Interviewer: The target is the Na+-translocating membrane potential-generating system MpsC domain-containing protein from Cyanophyceae, possibly a single domain of it: MEEKIPTNCTQLEAILAQQIQALYFNQLGHLPEKVVCNVSDQNLTVIVEHPTTPPERILIENRKNDLAQEVSWNLYKAIEPQLKQLIEQVLKVPVVDMLGSSNTDSDRTSIIVVLAAKPV

The starting minibinder is: MSSEEERRRRVREARERLQRLERRVLWAIIEIFARGDDDDEGFLEEALEVLEELEGEAEEMKRTAPPEFTPRLDNLLRLLRRGKEELRREGQ

Folding the sequences together gives this model.
Amino acid sequence: MEEKIPTNCTQLEAILAQQIQALYFNQLGHLPEKVVCNVSDQNLTVIVEHPTTPPERILIENRKNDLAQEVSWNLYKAIEPQLKQLIEQVLKVPVVDMLGSSNTDSDRTSIIVVLAAKPV
Amino acid sequence: MSSEEERRRRVREARERLQRLERRVLWAIIEIFARGDDDDEGFLEEALEVLEELEGEAEEMKRTAPPEFTPRLDNLLRLLRRGKEELRREGQ
Repeated sequence: MEEKIPTNCTQLEAILAQQIQALYFNQLGHLPEKVVCNVSDQNLTVIVEHPTTPPERILIENRKNDLAQEVSWNLYKAIEPQLKQLIEQVLKVPVVDMLGSSNTDSDRTSIIVVLAAKPV
Repeated sequence: MSSEEERRRRVREARERLQRLERRVLWAIIEIFARGDDDDEGFLEEALEVLEELEGEAEEMKRTAPPEFTPRLDNLLRLLRRGKEELRREGQ
């Protein structure tokens, strides 16, 4: 059954996932299929499924994978400051570090976030 | 009008300008590199000119935008320079 320690953490994860998905749409013009957030102790894991924009996919389809990766890095760095701010606003704790990684084969971005404290 | 409200407005406007420039760069990269036809020398020369024009716009924006946008503009410039390097390699 559901774990109740704490209830706010599950709610925060859902709110954060929804707001990150909206952030991708508002900033990049592309809605990822799904965002999943998991908070454990002082760590947040964010999985963004299908973050690859149509322009990036076109480059990949035309065998320009290195250039597509550079575009992907540019897009991630473009939203990273706002993503950090969003995480801090929703979780109410400072972000100490963020490490993002994209895999074009699986069309998924994984972000590991180290927080200064437990959010709940 | 407060200074904080003015600052937020300037940041919002700069963000919108930067987003439009980023879209223009992205579109240019797609039109140049995601085609199925063989390159010719005239096309490559025109493509370099387009990337150089966009690079100049990014450098100008870097001089005038709030400093919080410098990292994004640096990454955009790196993309543009990578594109130019790729074009020169293809033109060999």

Every structure, and every gain, loss or tie in binding, is a computed estimate rather than a measurement.

The first trial changes the binder's E to W at position 86, in helix 3. The starting design has no reliable placement on the target, so E86 has no known partners. Would this likely compromise the hold?

Designer: Yes, the predicted hold weakens. The placement remains uncertain, so contacts can't explain why.

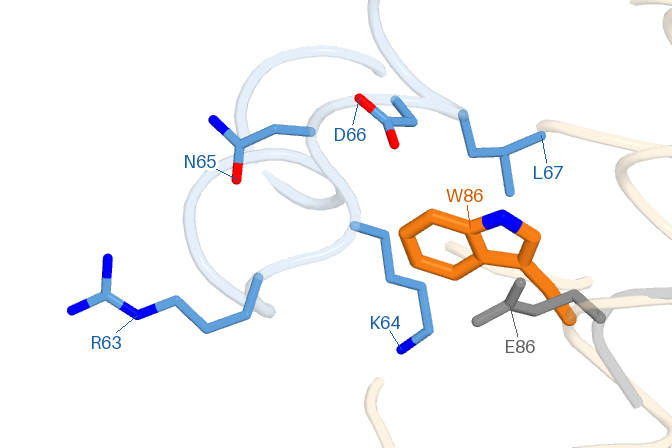
E to W at position 86 near target K64 and L67, with the old side chain gray, the new one orange and target residues blue. The close-ups each come from a single predicted structure, whose polar contacts are dashed; only those that persist from model to model count as bonds in the text.

Interviewer: Does L to F at position 79, also in helix 3 and without known partners, leave binding unchanged?

Designer: No, predicted binding goes down. The binder still has no settled position from which to read a reason.

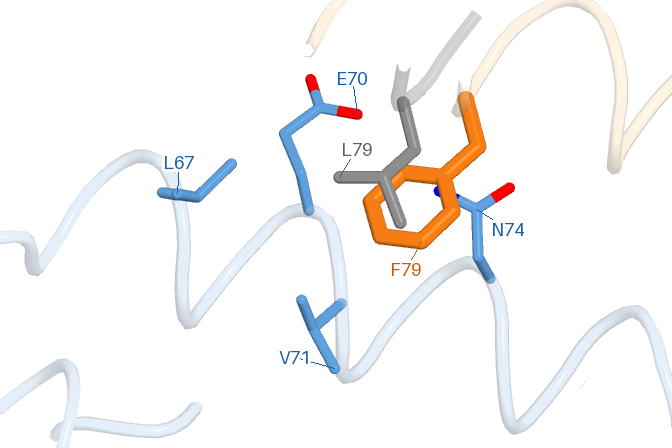
L to F at position 79, near target L67, E70, V71 and N74.

Interviewer: After E to R at position 22, in helix 1, again without known partners, does the binder bind more or less avidly?

Designer: Apparently neither; predicted binding is about the same, and the placement stays unresolved. The starting design remains the current lead.

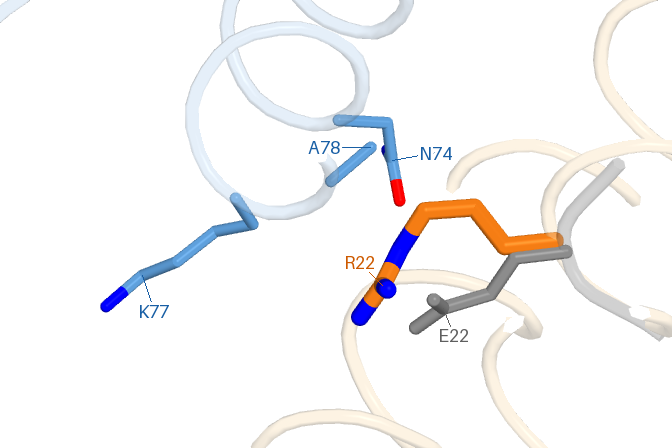
E to R at position 22 near target N74, K77 and A78, with the old binder laid onto the new pose.

Interviewer: Back at L79, is binding preserved with L to Q?

Designer: No, it's predicted to be reduced. Without a trustworthy complex, the cause is unclear.

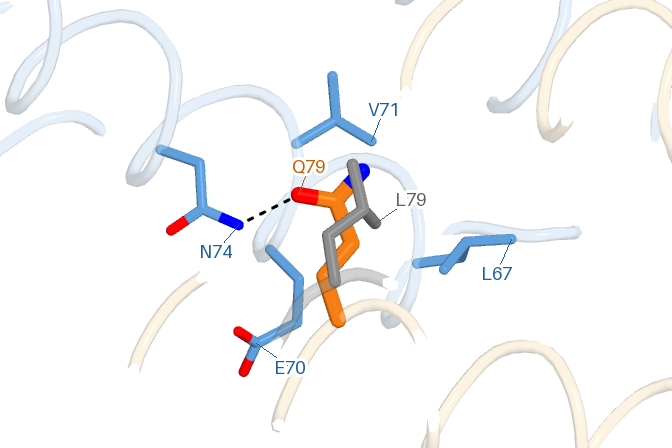
L to Q at position 79, near target L67, E70, V71 and N74.

Interviewer: R23, in helix 1, has no established contacts either. Would R to W at position 23 likely compromise the hold?

Designer: Unlikely; the modelled hold tightens, and this becomes the current lead. The binder now settles into place, with W23 against target Q27 and L28. The broad aromatic ring probably provides a nonpolar anchor.

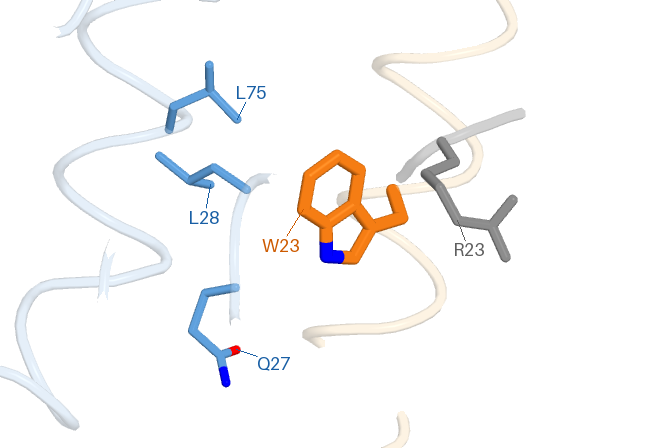
R to W at position 23, near target Q27, L28 and L75.

Interviewer: In this lead, E22 just grazes target A78. Does E to R at position 22 leave binding unchanged here?

Designer: No, predicted binding goes up sharply, and the change is kept. R22 hydrogen-bonds to target N74 and lies against K77 and A78. Binder Q19 gains a hydrogen bond to the backbone of target A78, and W23 reaches target I79. Binder E86 loses a salt bridge with target K64 but comes to rest on L67. Since this change made no difference earlier, arginine's reach seems to pay off only with W23 seating the helix.

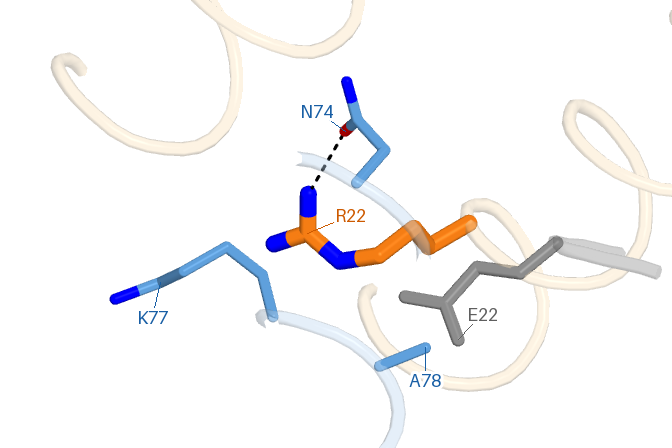
E to R at position 22, near target N74, K77 and A78.

Interviewer: E86 now rests on target K64 and L67. After E to D at position 86, is binding more or less avid?

Designer: Less avid, the prediction suggests. D86 only brushes those residues, and binder A34 loses contact with target I58. The charge is the same, so the shorter reach is the likely problem.

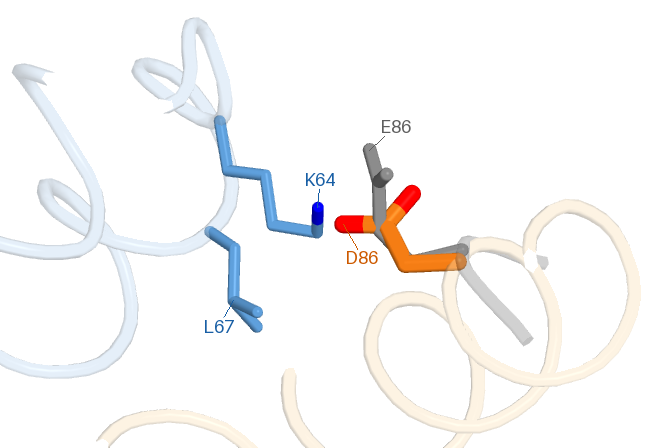
E to D at position 86, near target K64 and L67.

Interviewer: The binder's W27, in helix 1, makes no lasting contact with the target. Is binding preserved with W to E at position 27?

Designer: Preserved and improved in the prediction, giving a new current lead. E27 makes no lasting contact either, so the interface doesn't explain it. Perhaps a polar residue suits an exposed spot better.

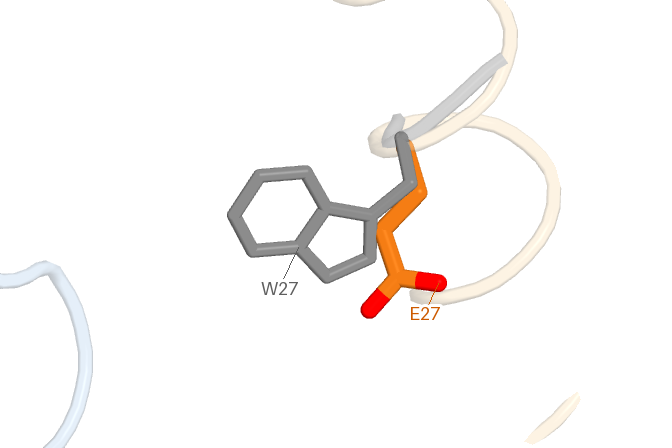
W to E at position 27, with no target residue close enough to draw.

Interviewer: Next come I to L at position 29, N to Y at 75 and L to Q at 79. I29 touches target L67, N75 skims E70, W73 and N74, and L79 nestles against E70, V71 and N74. Would these likely compromise the hold?

Designer: Yes, severely: predicted binding falls and the binder loses its defined position. A polar residue facing target V71 may contribute, and glutamine at 79 also fared worse in the starting design, but the changes can't be separated here.

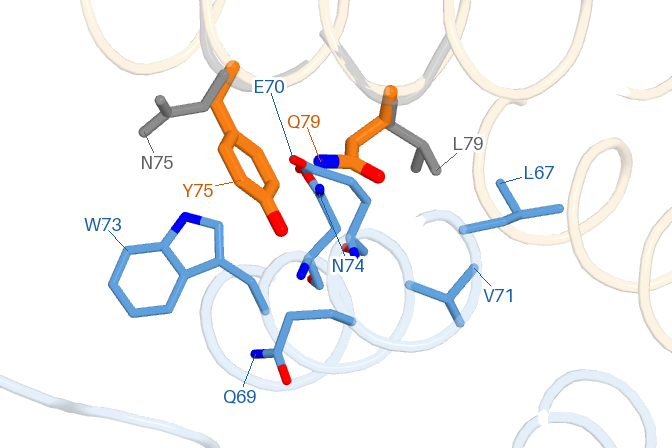
L to Q at 79 and N to Y at 75 near target E70, V71, W73 and N74, with the variant laid onto the earlier design's pose.

Interviewer: E90, in helix 3, forms a salt bridge with target K64. Does E to D at position 90 leave binding unchanged?

Designer: Yes, essentially unchanged by prediction. D90 keeps the bridge, perhaps because the flexible lysine adjusts. The current lead retains E90.

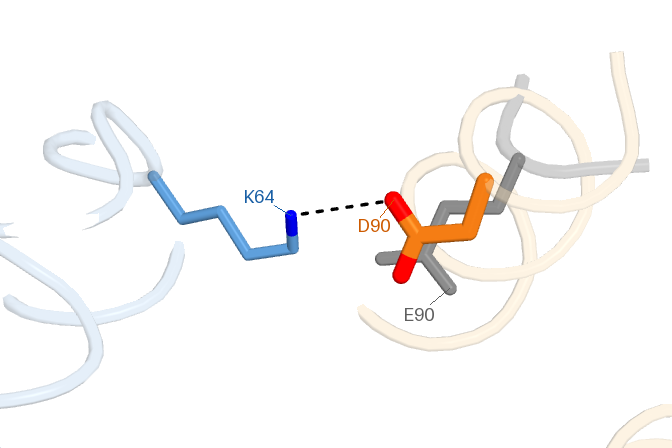
E to D at position 90, near target K64.

Interviewer: M1, at the binder's loose end, has no steady partner. After M to P at position 1, is binding more or less avid?

Designer: Apparently neither, as modelled. Proline has no steady partner either, which probably explains the tie. M1 stays.

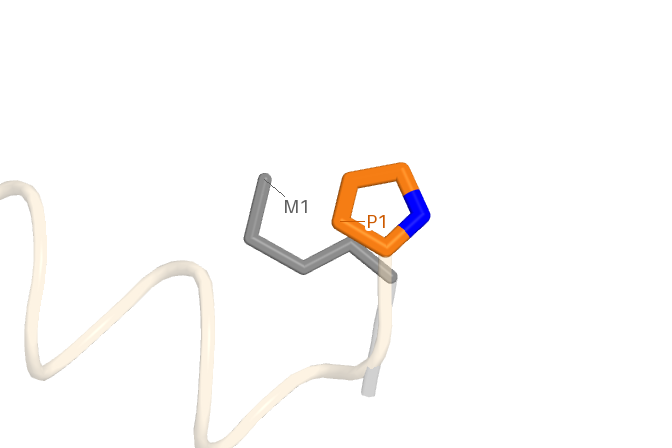
M to P at position 1, with no target residue close enough to draw.

Interviewer: Now A to E at position 34, R to D at 72 and N to D at 75. A34 sits against target P55 and I58, R72 lies near the similarly charged K77, and N75 skims E70, W73 and N74. Is binding preserved?

Designer: Preserved and improved, by prediction, and all three enter the current lead. D72 forms a salt bridge with target K77, while D75 hydrogen-bonds to and rests against W73. E34 only grazes P55 and I58, and binder I29 loses contact with L67. Turning repulsion into attraction plausibly helps, but no change is tested alone.

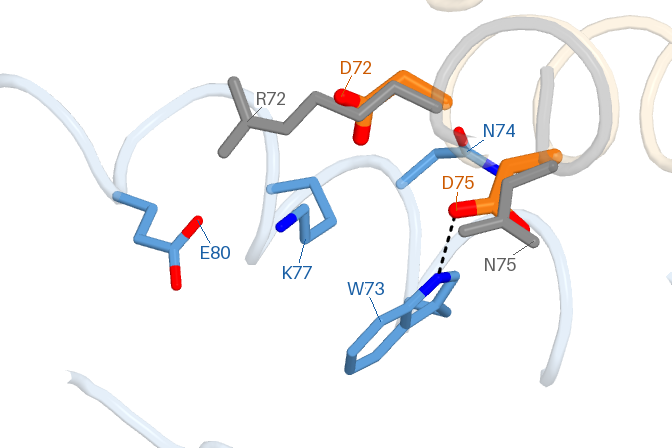
N to D at 75 and R to D at 72, near target W73, N74, K77 and E80.

Interviewer: E86 still leans on target K64 and L67. Would E to Q at position 86 likely compromise the hold?

Designer: Unlikely; the predicted hold stays about the same, and E86 remains. Q86 keeps those contacts. Together with the aspartate result, this suggests length matters more than charge here.

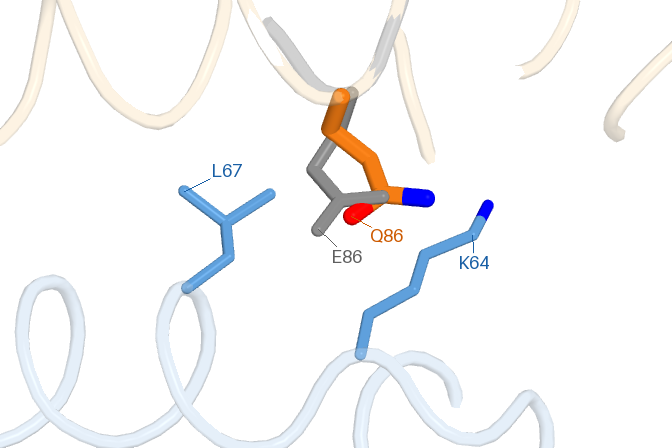
E to Q at position 86, near target K64 and L67.

Interviewer: R22 hydrogen-bonds to target N74 and lies along K77 and A78. Does R to D at position 22 leave binding unchanged?

Designer: No, predicted binding drops steeply. D22 scarcely reaches A78, and binder Q19 loses its hydrogen bond to that residue's backbone. Like the original glutamate, aspartate probably lacks the reach and hydrogen-bond donors that arginine offers.

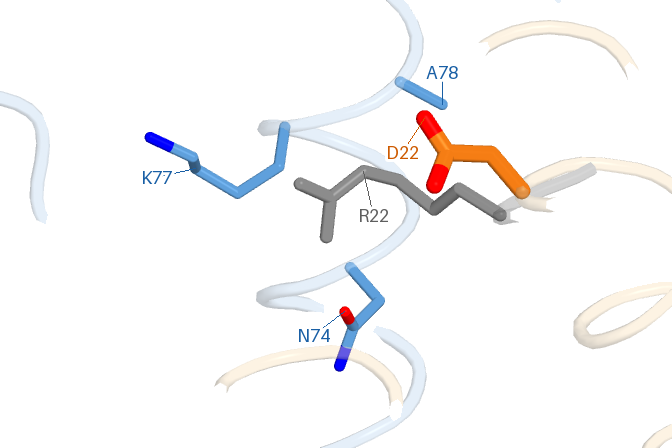
R to D at position 22, near target N74, K77 and A78.

Interviewer: Take Q to L at position 19, L to D at 26 and F to A at 33, all in helix 1. Q19 bonds to the backbone of target A78, L26 sits against V71, N74 and L75, and F33 covers L59, K64 and L67. More or less avid?

Designer: Far less avid in the prediction, with no dependable placement left. The changes remove a hydrogen-bonding group, put a charge against nonpolar surface and strip away a large ring. Any of these could be responsible.

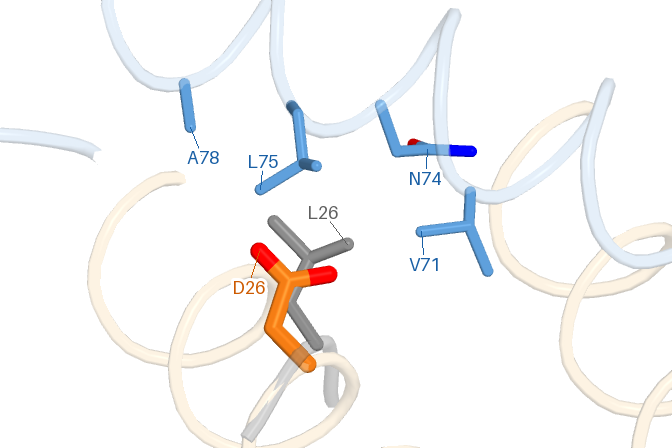
L to D at position 26 near target V71, N74, L75 and A78, with the variant laid onto the earlier design's pose.

Interviewer: E90 touches target K64 and forms a salt bridge with it. Is binding preserved with E to K at position 90?

Designer: Yes, it's predicted to be essentially preserved, and the current lead stands. K90 has no steady target contact, so that bridge apparently contributes little.

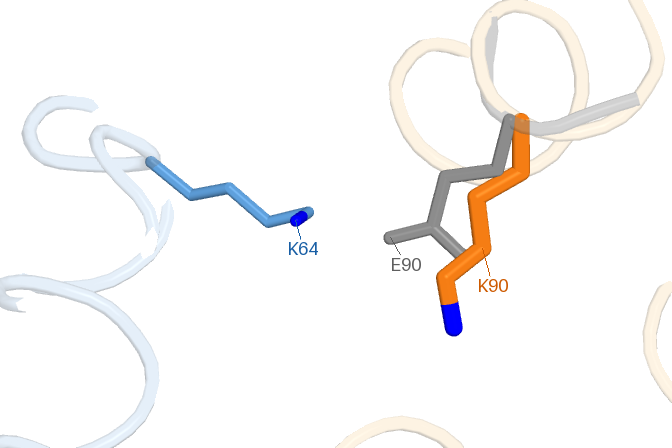
E to K at position 90, near target K64.

Interviewer: Consider R to M at position 22, E to T at 34 and L to A at 79. R22 engages target N74, K77 and A78, E34 grazes P55 and I58, and L79 meets E70, V71 and N74. Would these likely compromise the hold?

Designer: Yes, the predicted hold weakens greatly, and the placement becomes uncertain. Losing arginine's hydrogen bond and leucine's bulk could both matter, though their shares are unknown.

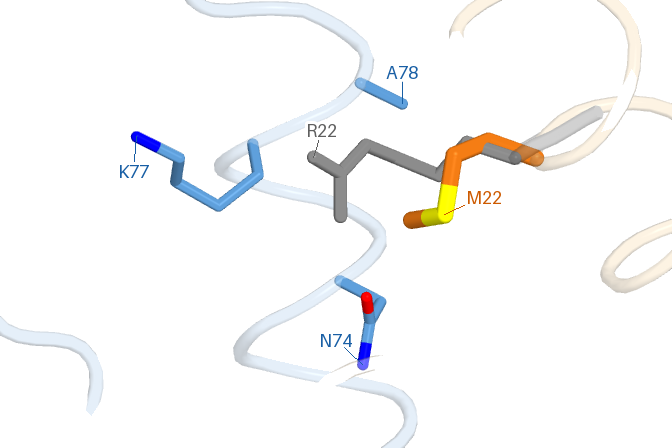
R to M at position 22 near target N74, K77 and A78, with the variant laid onto the earlier design's pose.

Interviewer: Which design comes out best overall?

Designer: The one carrying R22, W23, E27, E34, D72 and D75. Its interface is confidently modelled, and it is predicted to bind far better than the start: MSSEEERRRRVREARERLQRLRWRVLEAIIEIFERGDDDDEGFLEEALEVLEELEGEAEEMKRTAPPEFTPDLDDLLRLLRRGKEELRREGQ

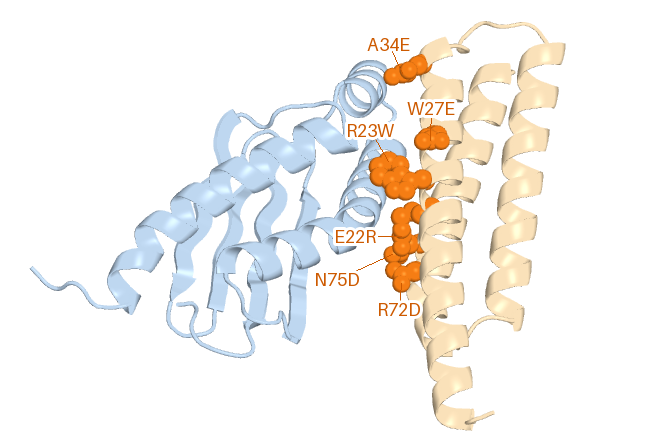
The whole final complex, with the target pale blue, the binder pale orange and side chains that differ from the start as orange spheres.

Interviewer: What does this target want from a binder?

Designer: On binder helix 1, the predictions favor tryptophan at 23, finally lying against target L75 and A78, together with arginine at 22 reaching N74. Q19 bonds to the backbone of target A78, while nonpolar L26, I30 and F33 cover target V71, P55 and L59 respectively, though none of these is tested alone.

On helix 3, they favor leucine at 79 against target V71, and glutamate or glutamine at 86, long enough to reach K64 and L67. D72 pairs with target K77 and D75 bonds to W73, with support only from a combined trial. Binder R78 and R82 form salt bridges with target E70 and D66, but are never varied.

Binder positions 1 and 90 look tolerant, and 27 does better with glutamate than tryptophan. The predictions argue against acidic residues at 22, shortening 86, and combinations that shrink the nonpolar core or make it polar.